# Designing a minibinder for a bacterial VapC toxin

The target was a bacterial VapC family toxin from a type II toxin-antitoxin system.

Target sequence: MKQQNGKEYKYLLDSSAFFALFEDEAGAATVQELLAKAQKGDIIIFSSFVSYTEVFYVTYQEEGEEEAQRRVNLMKRLTIKRVDSSEELGLIAGKLKATEKISFADAWVAATAIMLDAILVHKDPEFEALEDELEMLKLPYKKS

Starting binder: QFPPEPLRATPENRRIAREHPDLFRRYFARFFPEIPEEDREEQESAAAFVLSLMEILLGARARR

Backbone model:
């Protein structure tokens, strides 16, 4: 069912959501359902360009270059709109990095979600500091 | 550009479907129960998506 609210129409997948999918972790089914809805045209799923780099290097370290390339190729085949850098987006990310205790990569991801008014899908506690600035769909992860 | 372009099957996807026909059917039924059988374009697009998910899932299980 499509939402008339723009926030529930658009989602942005953080790298942690991709890893939940690729590792079949808790939350993988939620990501699969979102991807199926995007395939049907019911929602739009975005990802930041940094997530492609993060999936590549983390997978490279854990499984080697061949698997890292395979996962990036799979991301390219999924119904996801990649959001690349721009000056406008970079300044939003820079402001977040200057004012919040988050990593550089997370700043770009959060900036993308804010700019697009998209719901951030993640299982990374670092994003909890931004709950007042953007809506989130938290995948099961909580240690507290 | 929404909806996105239809996904395409790959040689690896087709091999996976031949080796795991029950999983393919379960995923297809789970995610796309409403596609009429006569709508071949939508059926093919949904199948390509299911094959991509199977590739991901089977890769994860092989590493465990």
């Amino acid at each position: 069912m499509k939402q008339q609210n723009g926030k529930e129409y658009k989602y942005l997948l953080d790298s942690s959501a991709f890893f939940a999918l690729f590792e079949d972790e808790a939350g993988a089914a939620t990501v699969q359902e979102l991807l199926a809805k995007a395939q049907k045209g019911d929602i739009i799923i975005f990802s930041s360009f940094v997530s492609y780099t993060e999936v590549f290097y983390v997978t490279y370290q854990e499984e080697g270059e061949e698997e890292a390339q395979r996962r990036v190729n799979l991301m390219k085949r999924l119904t996801i709109k990649r959001v690349d850098s721009s000056e406008e987006l970079g300044l939003i990310a820079g402001k977040l990095k200057a004012t919040e205790k988050i990593s550089f990569a997370d700043a770009w991801v959060a900036a993308t979600a804010i700019m697009l008014d998209a719901i951030l899908v993640h299982k990374d506690p670092e994003f909890e500091a931004l709950e007042d600035e953007l809506e989130m769909l938290k995948l099961p992860y909580k240690k507290s | 550009q929404f909806p996105p372009e239809p996904l395409r099957a790959t040689p690896e996807n087709r091999r996976i479907a031949r080796e795991h026909p029950d999983l393919f059917r379960r995923y297809f039924a789970r995610f796309f129960p409403e596609i009429p059988e006569e709508d071949r374009e939508e059926q093919e697009s949904a199948a390509a998506f299911v094959l991509s998910l199977m590739e991901i899932l089977l890769g994860a299980r092989a590493r465990r």

All structures and binding outcomes here were predicted by computation, and none was measured.

## 1. F2M, I56F and L57V

The mutant combining F2M, I56F and L57V was a far poorer predicted binder than the starting design, which remained the incumbent. Binder F2, in a loop, had rested against target K81. In the binder's fourth helix, I56 had nestled among target L21, F22 and L74, and L57 had touched target D24. The mutant could not be placed reliably on the target. Phenylalanine may have been too bulky for the hydrophobic site around I56, but the replacements were not tested separately.

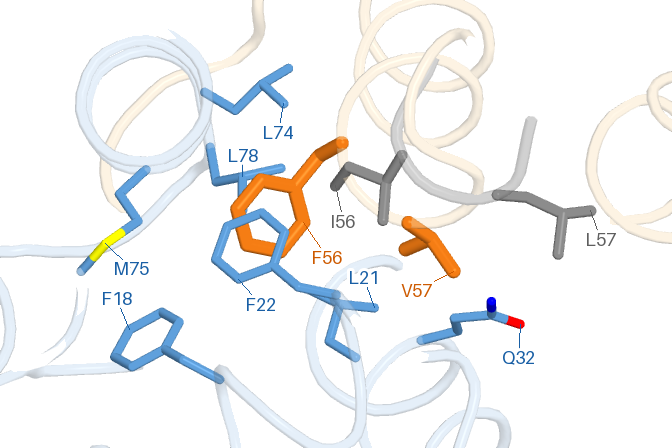
I56F and L57V are laid onto the earlier pose near target L21, F22 and L74, with old side chains gray, new ones orange and target residues blue. Dashes in these pictures mark polar contacts in a single prediction; the text counts only contacts that most of the models share.

## 2. F2L, N13Y and F32D

With F2L, N13Y and F32D, the modelled interface deteriorated sharply, and the incumbent stayed. Binder N13, in the first helix, had only grazed target R77, whereas the loop residues F2 and F32 had lain against target K81 and against target Q39 and K40, respectively. No dependable pose emerged. Aspartate might seem a good partner for K40, but it gives up the broad ring that can cover a lysine's hydrocarbon stem, one possible cause of the decline.

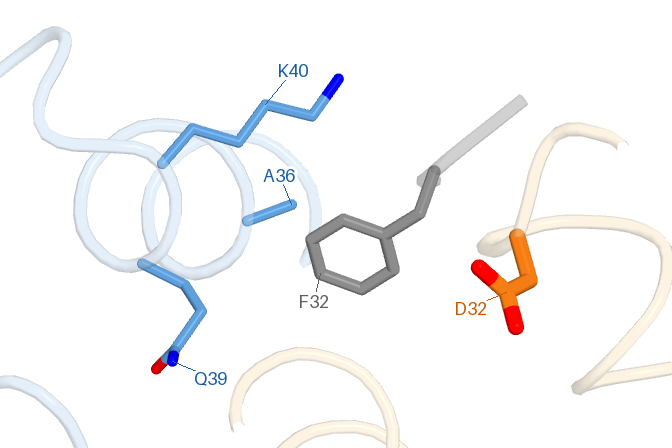
F32D is shown beside target A36, Q39 and K40.

## 3. L53E, L57M and R63Q

Together, L53E, L57M and R63Q were predicted to be strongly deleterious and were dropped. All lay in the fourth helix, where L53 had contacted target Q32 and L57 target D24. Binder R63 had touched target E63 and formed a salt bridge with target E67, though close to the like charges of target R70 and R71. With no credible pose to inspect, the lost salt bridge and the charge introduced at position 53 both remained suspects.

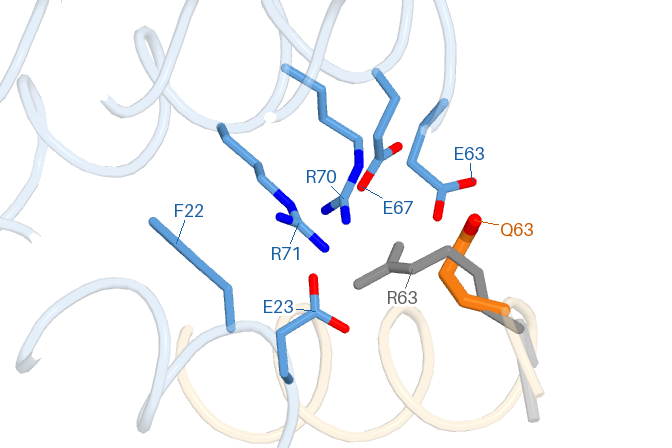
R63Q is shown among target E23, E63, E67, R70 and R71.

## 4. S45D

S45D was predicted to be neutral and was not retained. Binder S45, in the fourth helix, had hydrogen-bonded to target Q39, which the aspartate hardly reached. That bond apparently contributed little.

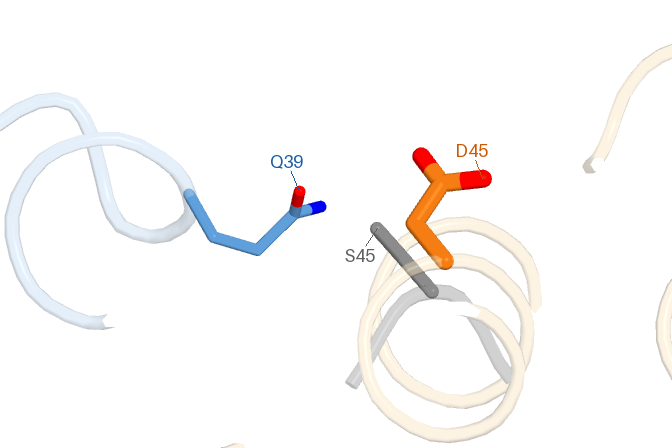
S45D is shown next to target Q39.

## 5. R30M, S45Q and R64N

The mutant carrying R30M, S45Q and R64N was inferior by the score, leaving the incumbent in place. Binder R30, in the second helix, had formed a salt bridge with target E33, S45 had bonded to target Q39, and the terminal R64 had brushed target E23. The mutant's pose was uncertain. Methionine cannot form a salt bridge, which made R30M a plausible but unproven cause.

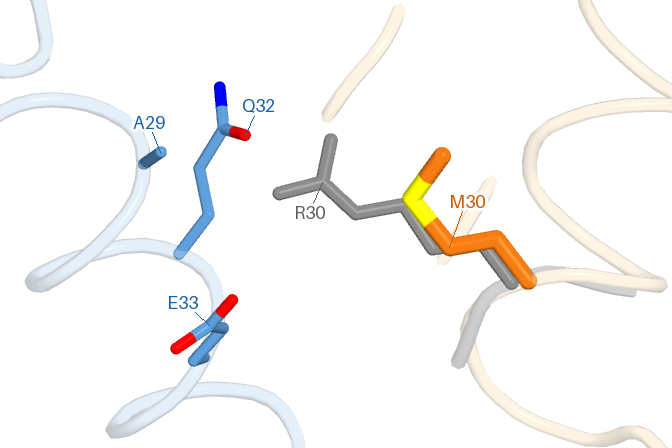
R30M is laid onto the earlier pose near target A29, Q32 and E33.

## 6. G59R

G59R gave a far better predicted binder and became the incumbent. The glycine, in the fourth helix, had made no lasting contact. The arginine formed a salt bridge with target E67 and lay along target R70 despite their like charges. Binder R64 also gained a hydrogen bond to the backbone of target E23, while binder E55 lost its contact with target L74 and its salt bridge with target R77. The long side chain probably paid off by reaching an acidic partner, and replacing glycine may also have steadied the helix.

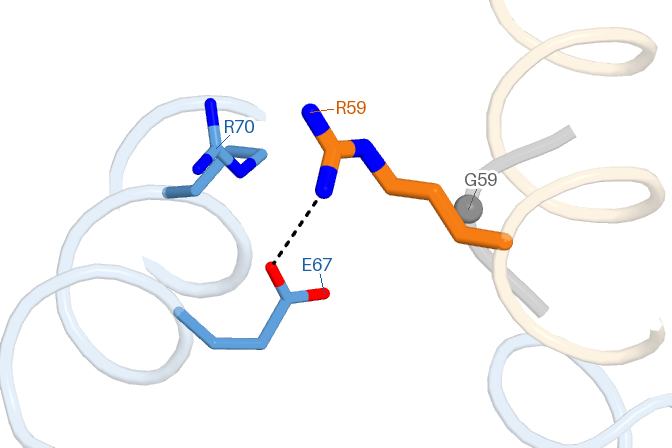
G59R is shown with target E67 and R70.

## 7. R30M

On its own, R30M was predicted to be strongly deleterious and was discarded. The salt bridge to target E33 gave way to simple contact with target Q32, and the binder shifted. Its F31 and F32 both lost hold of target K40, and F31 left target E33. New contacts, including binder Y27 with target Q32 and binder F49 with target L74, did not compensate. The R30 salt bridge therefore seemed to help fix the binder's position.

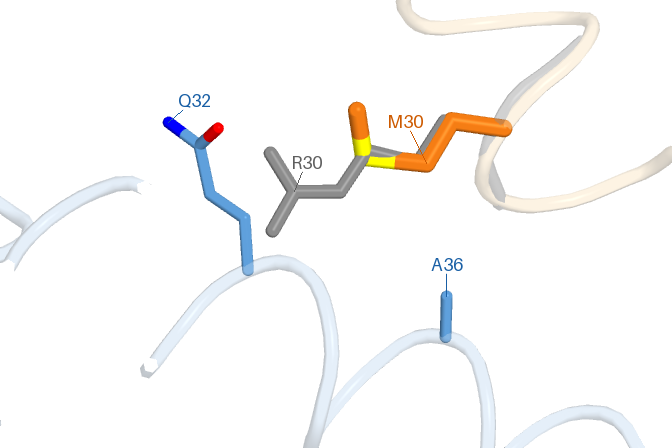
R30M is shown near target Q32 and A36, with the old binder laid onto the new pose.

## 8. S52E

The S52E mutant was far inferior by the score, so the incumbent stood. Binder S52, in the fourth helix, had scarcely touched target L74. Glutamate formed a salt bridge with target R77, but the binder moved: its L7 lost contact with R77, and its R63 lost a hydrogen bond to the backbone of target F22. A charge beside the hydrophobic L74 may have cost more than the salt bridge returned.

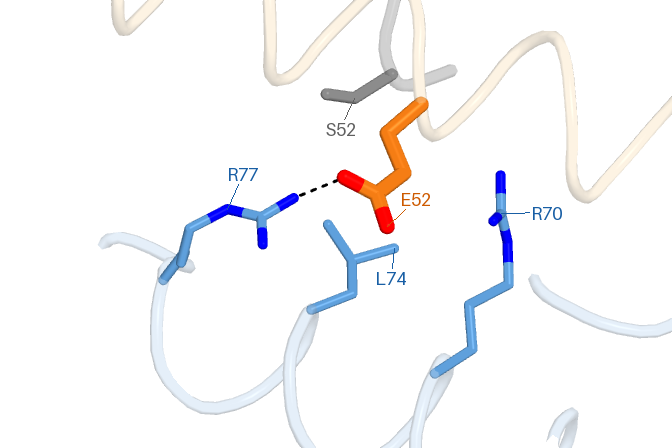
S52E is shown with target R70, L74 and R77.

## 9. E5K, S52I and M54A

The modelled interface improved with E5K, S52I and M54A, and all were carried forward. Isoleucine 52 settled against target R77 and L78, where serine had offered little. In the opening loop, E5 had skimmed R77 and K5 found no stable partner, while position 54 made no consistent contact either way.

Elsewhere, binder N13 and Y27 gained hydrogen bonds to target R77 and Q32, respectively, and binder E55 regained target L74. Binder S45 lost a backbone bond to target Q39, I56 left L74, and R63 lost its salt bridge with target E67. Nonpolar packing at position 52 was the likeliest benefit, although it was not isolated.

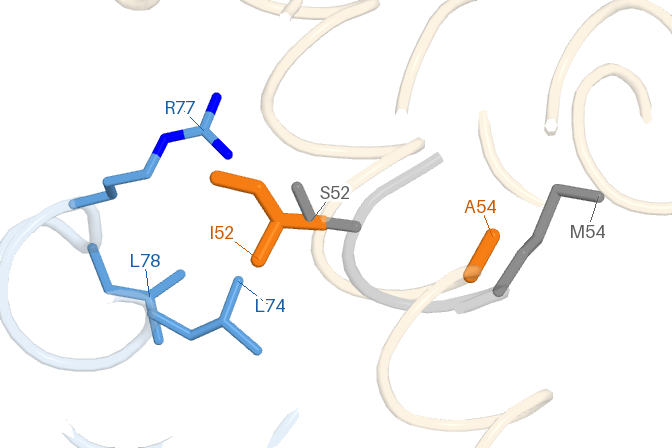
S52I and M54A are shown with target L74, R77 and L78.

## 10. F31Q

F31Q produced a much poorer predicted binder and was set aside. In the second helix, the F31 ring had spread across target Q32, E33 and A36. Glutamine kept A36 and the backbone hydrogen bond to target K40 but lost Q32 and E33. Binder E55 also left target L74, and gains by binder F32 and R64 did not make up the difference. The ring's broad surface appeared to matter.

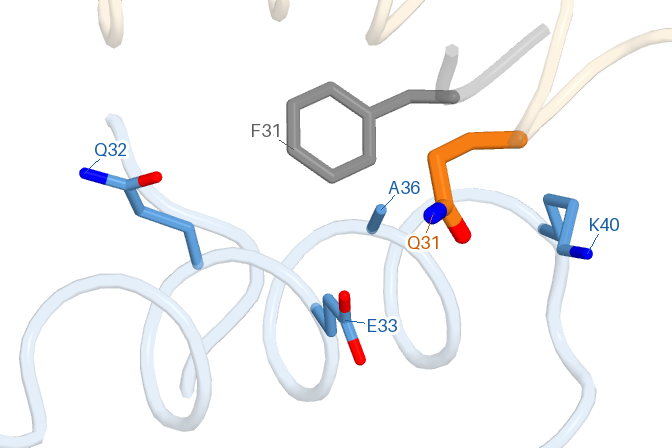
F31Q is shown against target Q32, E33, A36 and K40.

## 11. F2L, I52S and R59A

F2L, I52S and R59A were jointly predicted to be deleterious, and the incumbent held. Position 2 made no persistent contact before or after. Serine 52 hydrogen-bonded to target R77 but gave up isoleucine's packing against R77 and L78, and alanine 59 was too short to bridge to target E67. Binder Y27 lost its bond to target Q32, though binder I56 regained target L74 and binder R64 paired with target D24. The result fitted the earlier gains at positions 52 and 59 without separating them.

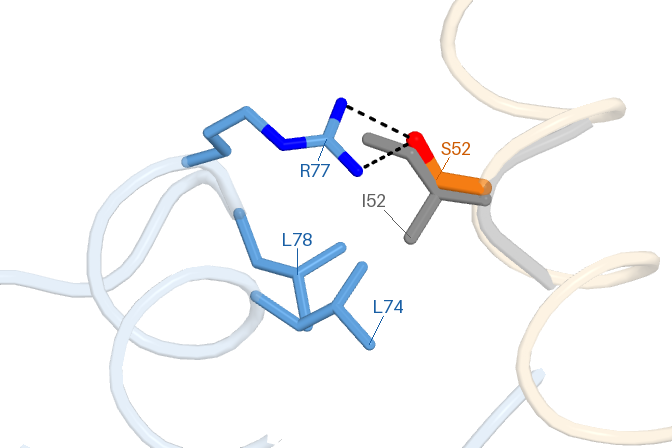
I52S is shown beside target L74, R77 and L78.

## 12. D22E

D22E left the score essentially unchanged and was not adopted here. Neither acid at this second-helix position engaged the target, and a new contact between binder P4 and target Q39 brought no evident advantage.

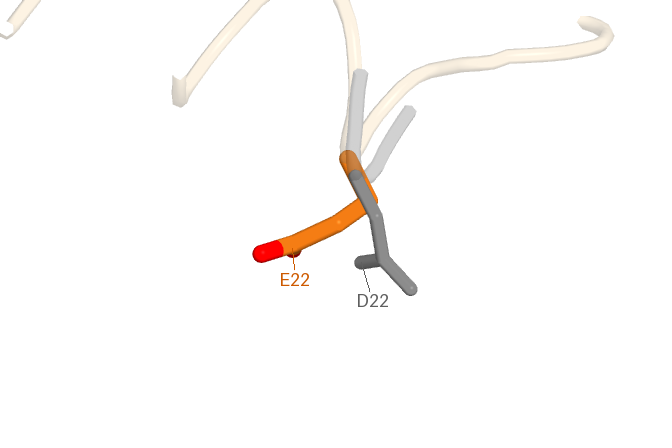
D22E is shown with no target residue near enough to draw.

## 13. A9P, N13D and D22E

Combining A9P, N13D and D22E gave a better predicted binder, the new incumbent. At binder position 13, a hydrogen bond to target R77 became a salt bridge, while positions 9 and 22 stayed clear of the target. Since D22E alone had been neutral, the charge pair was the most direct explanation, but proline 9 may have helped by stiffening its loop.

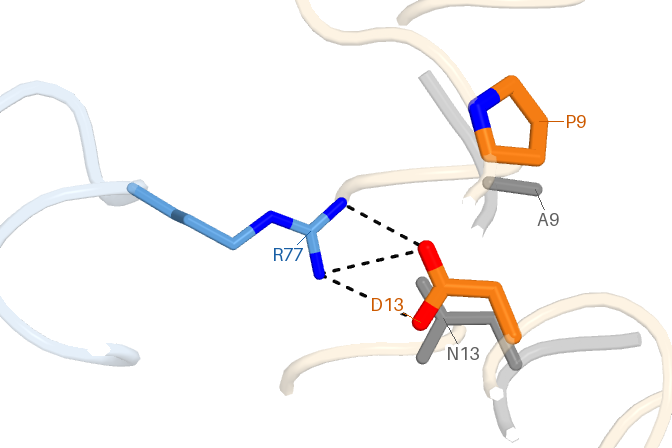
N13D and A9P are shown with target R77.

## 14. P6E, R8T and R40Y

The mutant with P6E, R8T and R40Y was superior by the score and took over as incumbent. Binder positions 6, in the opening loop, and 40, in the third helix, had no regular target contact in either form. T8 kept the backbone hydrogen bond that R8 had made to target R77. Nearby, binder K5 gained hydrogen bonds to target Q39 and L78 and lay against L78, while binder F32 left Q39. The effect seemed indirect, perhaps from a better-seated loop or less positive charge near R77.

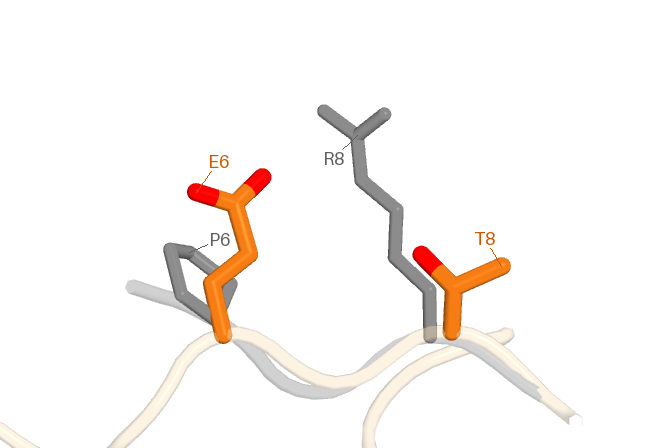
R8T and P6E are shown with no target residue in drawing range.

## 15. T10R, R30Q and F31D

Under T10R, R30Q and F31D, the modelled interface deteriorated, and none was kept. Binder T10 had only skirted target R77, and arginine put a like charge against it. Q30 lost the salt bridge to target E33 and a hydrogen bond to target Q32. D31 bonded to Q32 and kept target A36 and K40 but lost E33, while binder Y27 traded its bond to Q32 for packing. Any of these could have hurt, and the changes at positions 30 and 31 echoed earlier single replacements.

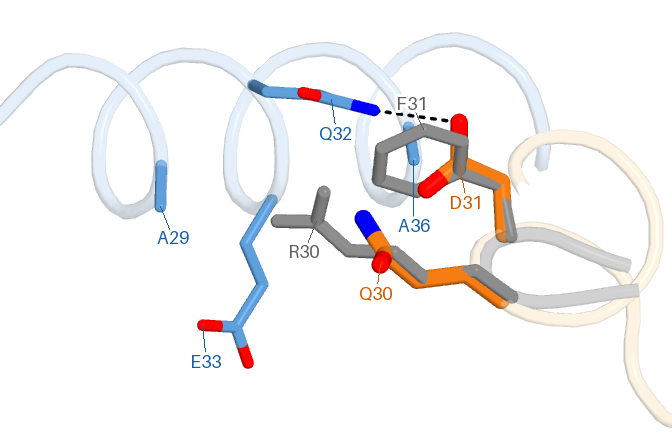
F31D and R30Q are shown near target A29, Q32, E33 and A36.

## 16. L7I, F49Y and I52E

L7I, F49Y and I52E made a far poorer predicted binder, and the incumbent was unchanged. Binder L7 had leaned on target R77, F49 had sat among target L35, A36, Q39 and L78, and I52 had covered target L74, R77 and L78. No trustworthy pose was found. Glutamate 52 had already been deleterious alone, and a hydroxyl at position 49 may also have suited its largely nonpolar surroundings poorly.

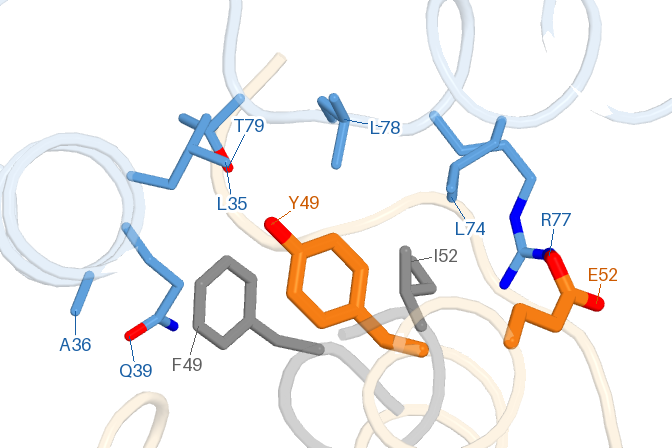
F49Y and I52E are shown with target L35, A36, Q39, L74, R77 and L78.

## The final design

The best design was mutant 14, a far better predicted binder than the start, with a confidently modelled interface. It carried E5K, P6E, R8T, A9P, N13D, D22E, R40Y, S52I, M54A and G59R.

Final binder: QFPPKELTPTPEDRRIAREHPELFRRYFARFFPEIPEEDYEEQESAAAFVLILAEILLRARARR

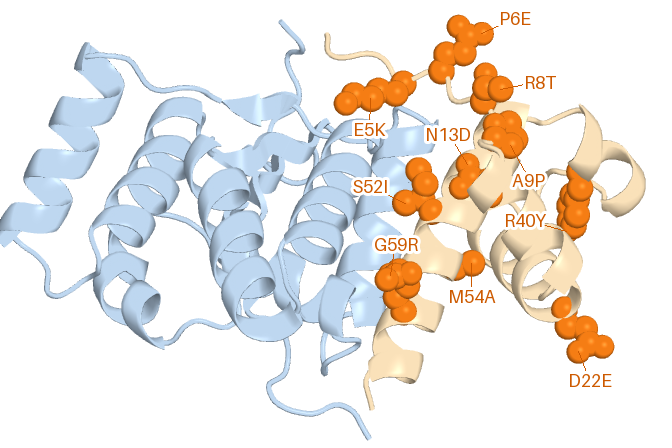
The final complex is shown with the target pale blue, the binder pale orange and the side chains changed from the start as orange spheres.

## What this target wants from a binder

The predictions favored a nonpolar core flanked by matched charges. Binder F49, I52 and I56 covered the target's hydrophobic surface at L21, F22, L35, L74 and L78, and an aromatic ring at position 31 spanned target Q32, E33 and A36. Single replacements gave the firmest support to F31, to arginine 30 facing target E33 and to arginine 59 facing target E67. Isoleucine 52 and aspartate 13, the latter paired with target R77, were favored only in combinations. Binder R63 and R64 met the acidic patch around target E23, D24 and E63, and the opening loop made backbone hydrogen bonds along target R77 to T79.

The predictions argued against removing the charge at position 30, making position 31 polar, or putting glutamate at position 52, even when it formed a salt bridge. More tentatively, they disfavored extra bulk at position 56 and added positive charge beside target R77.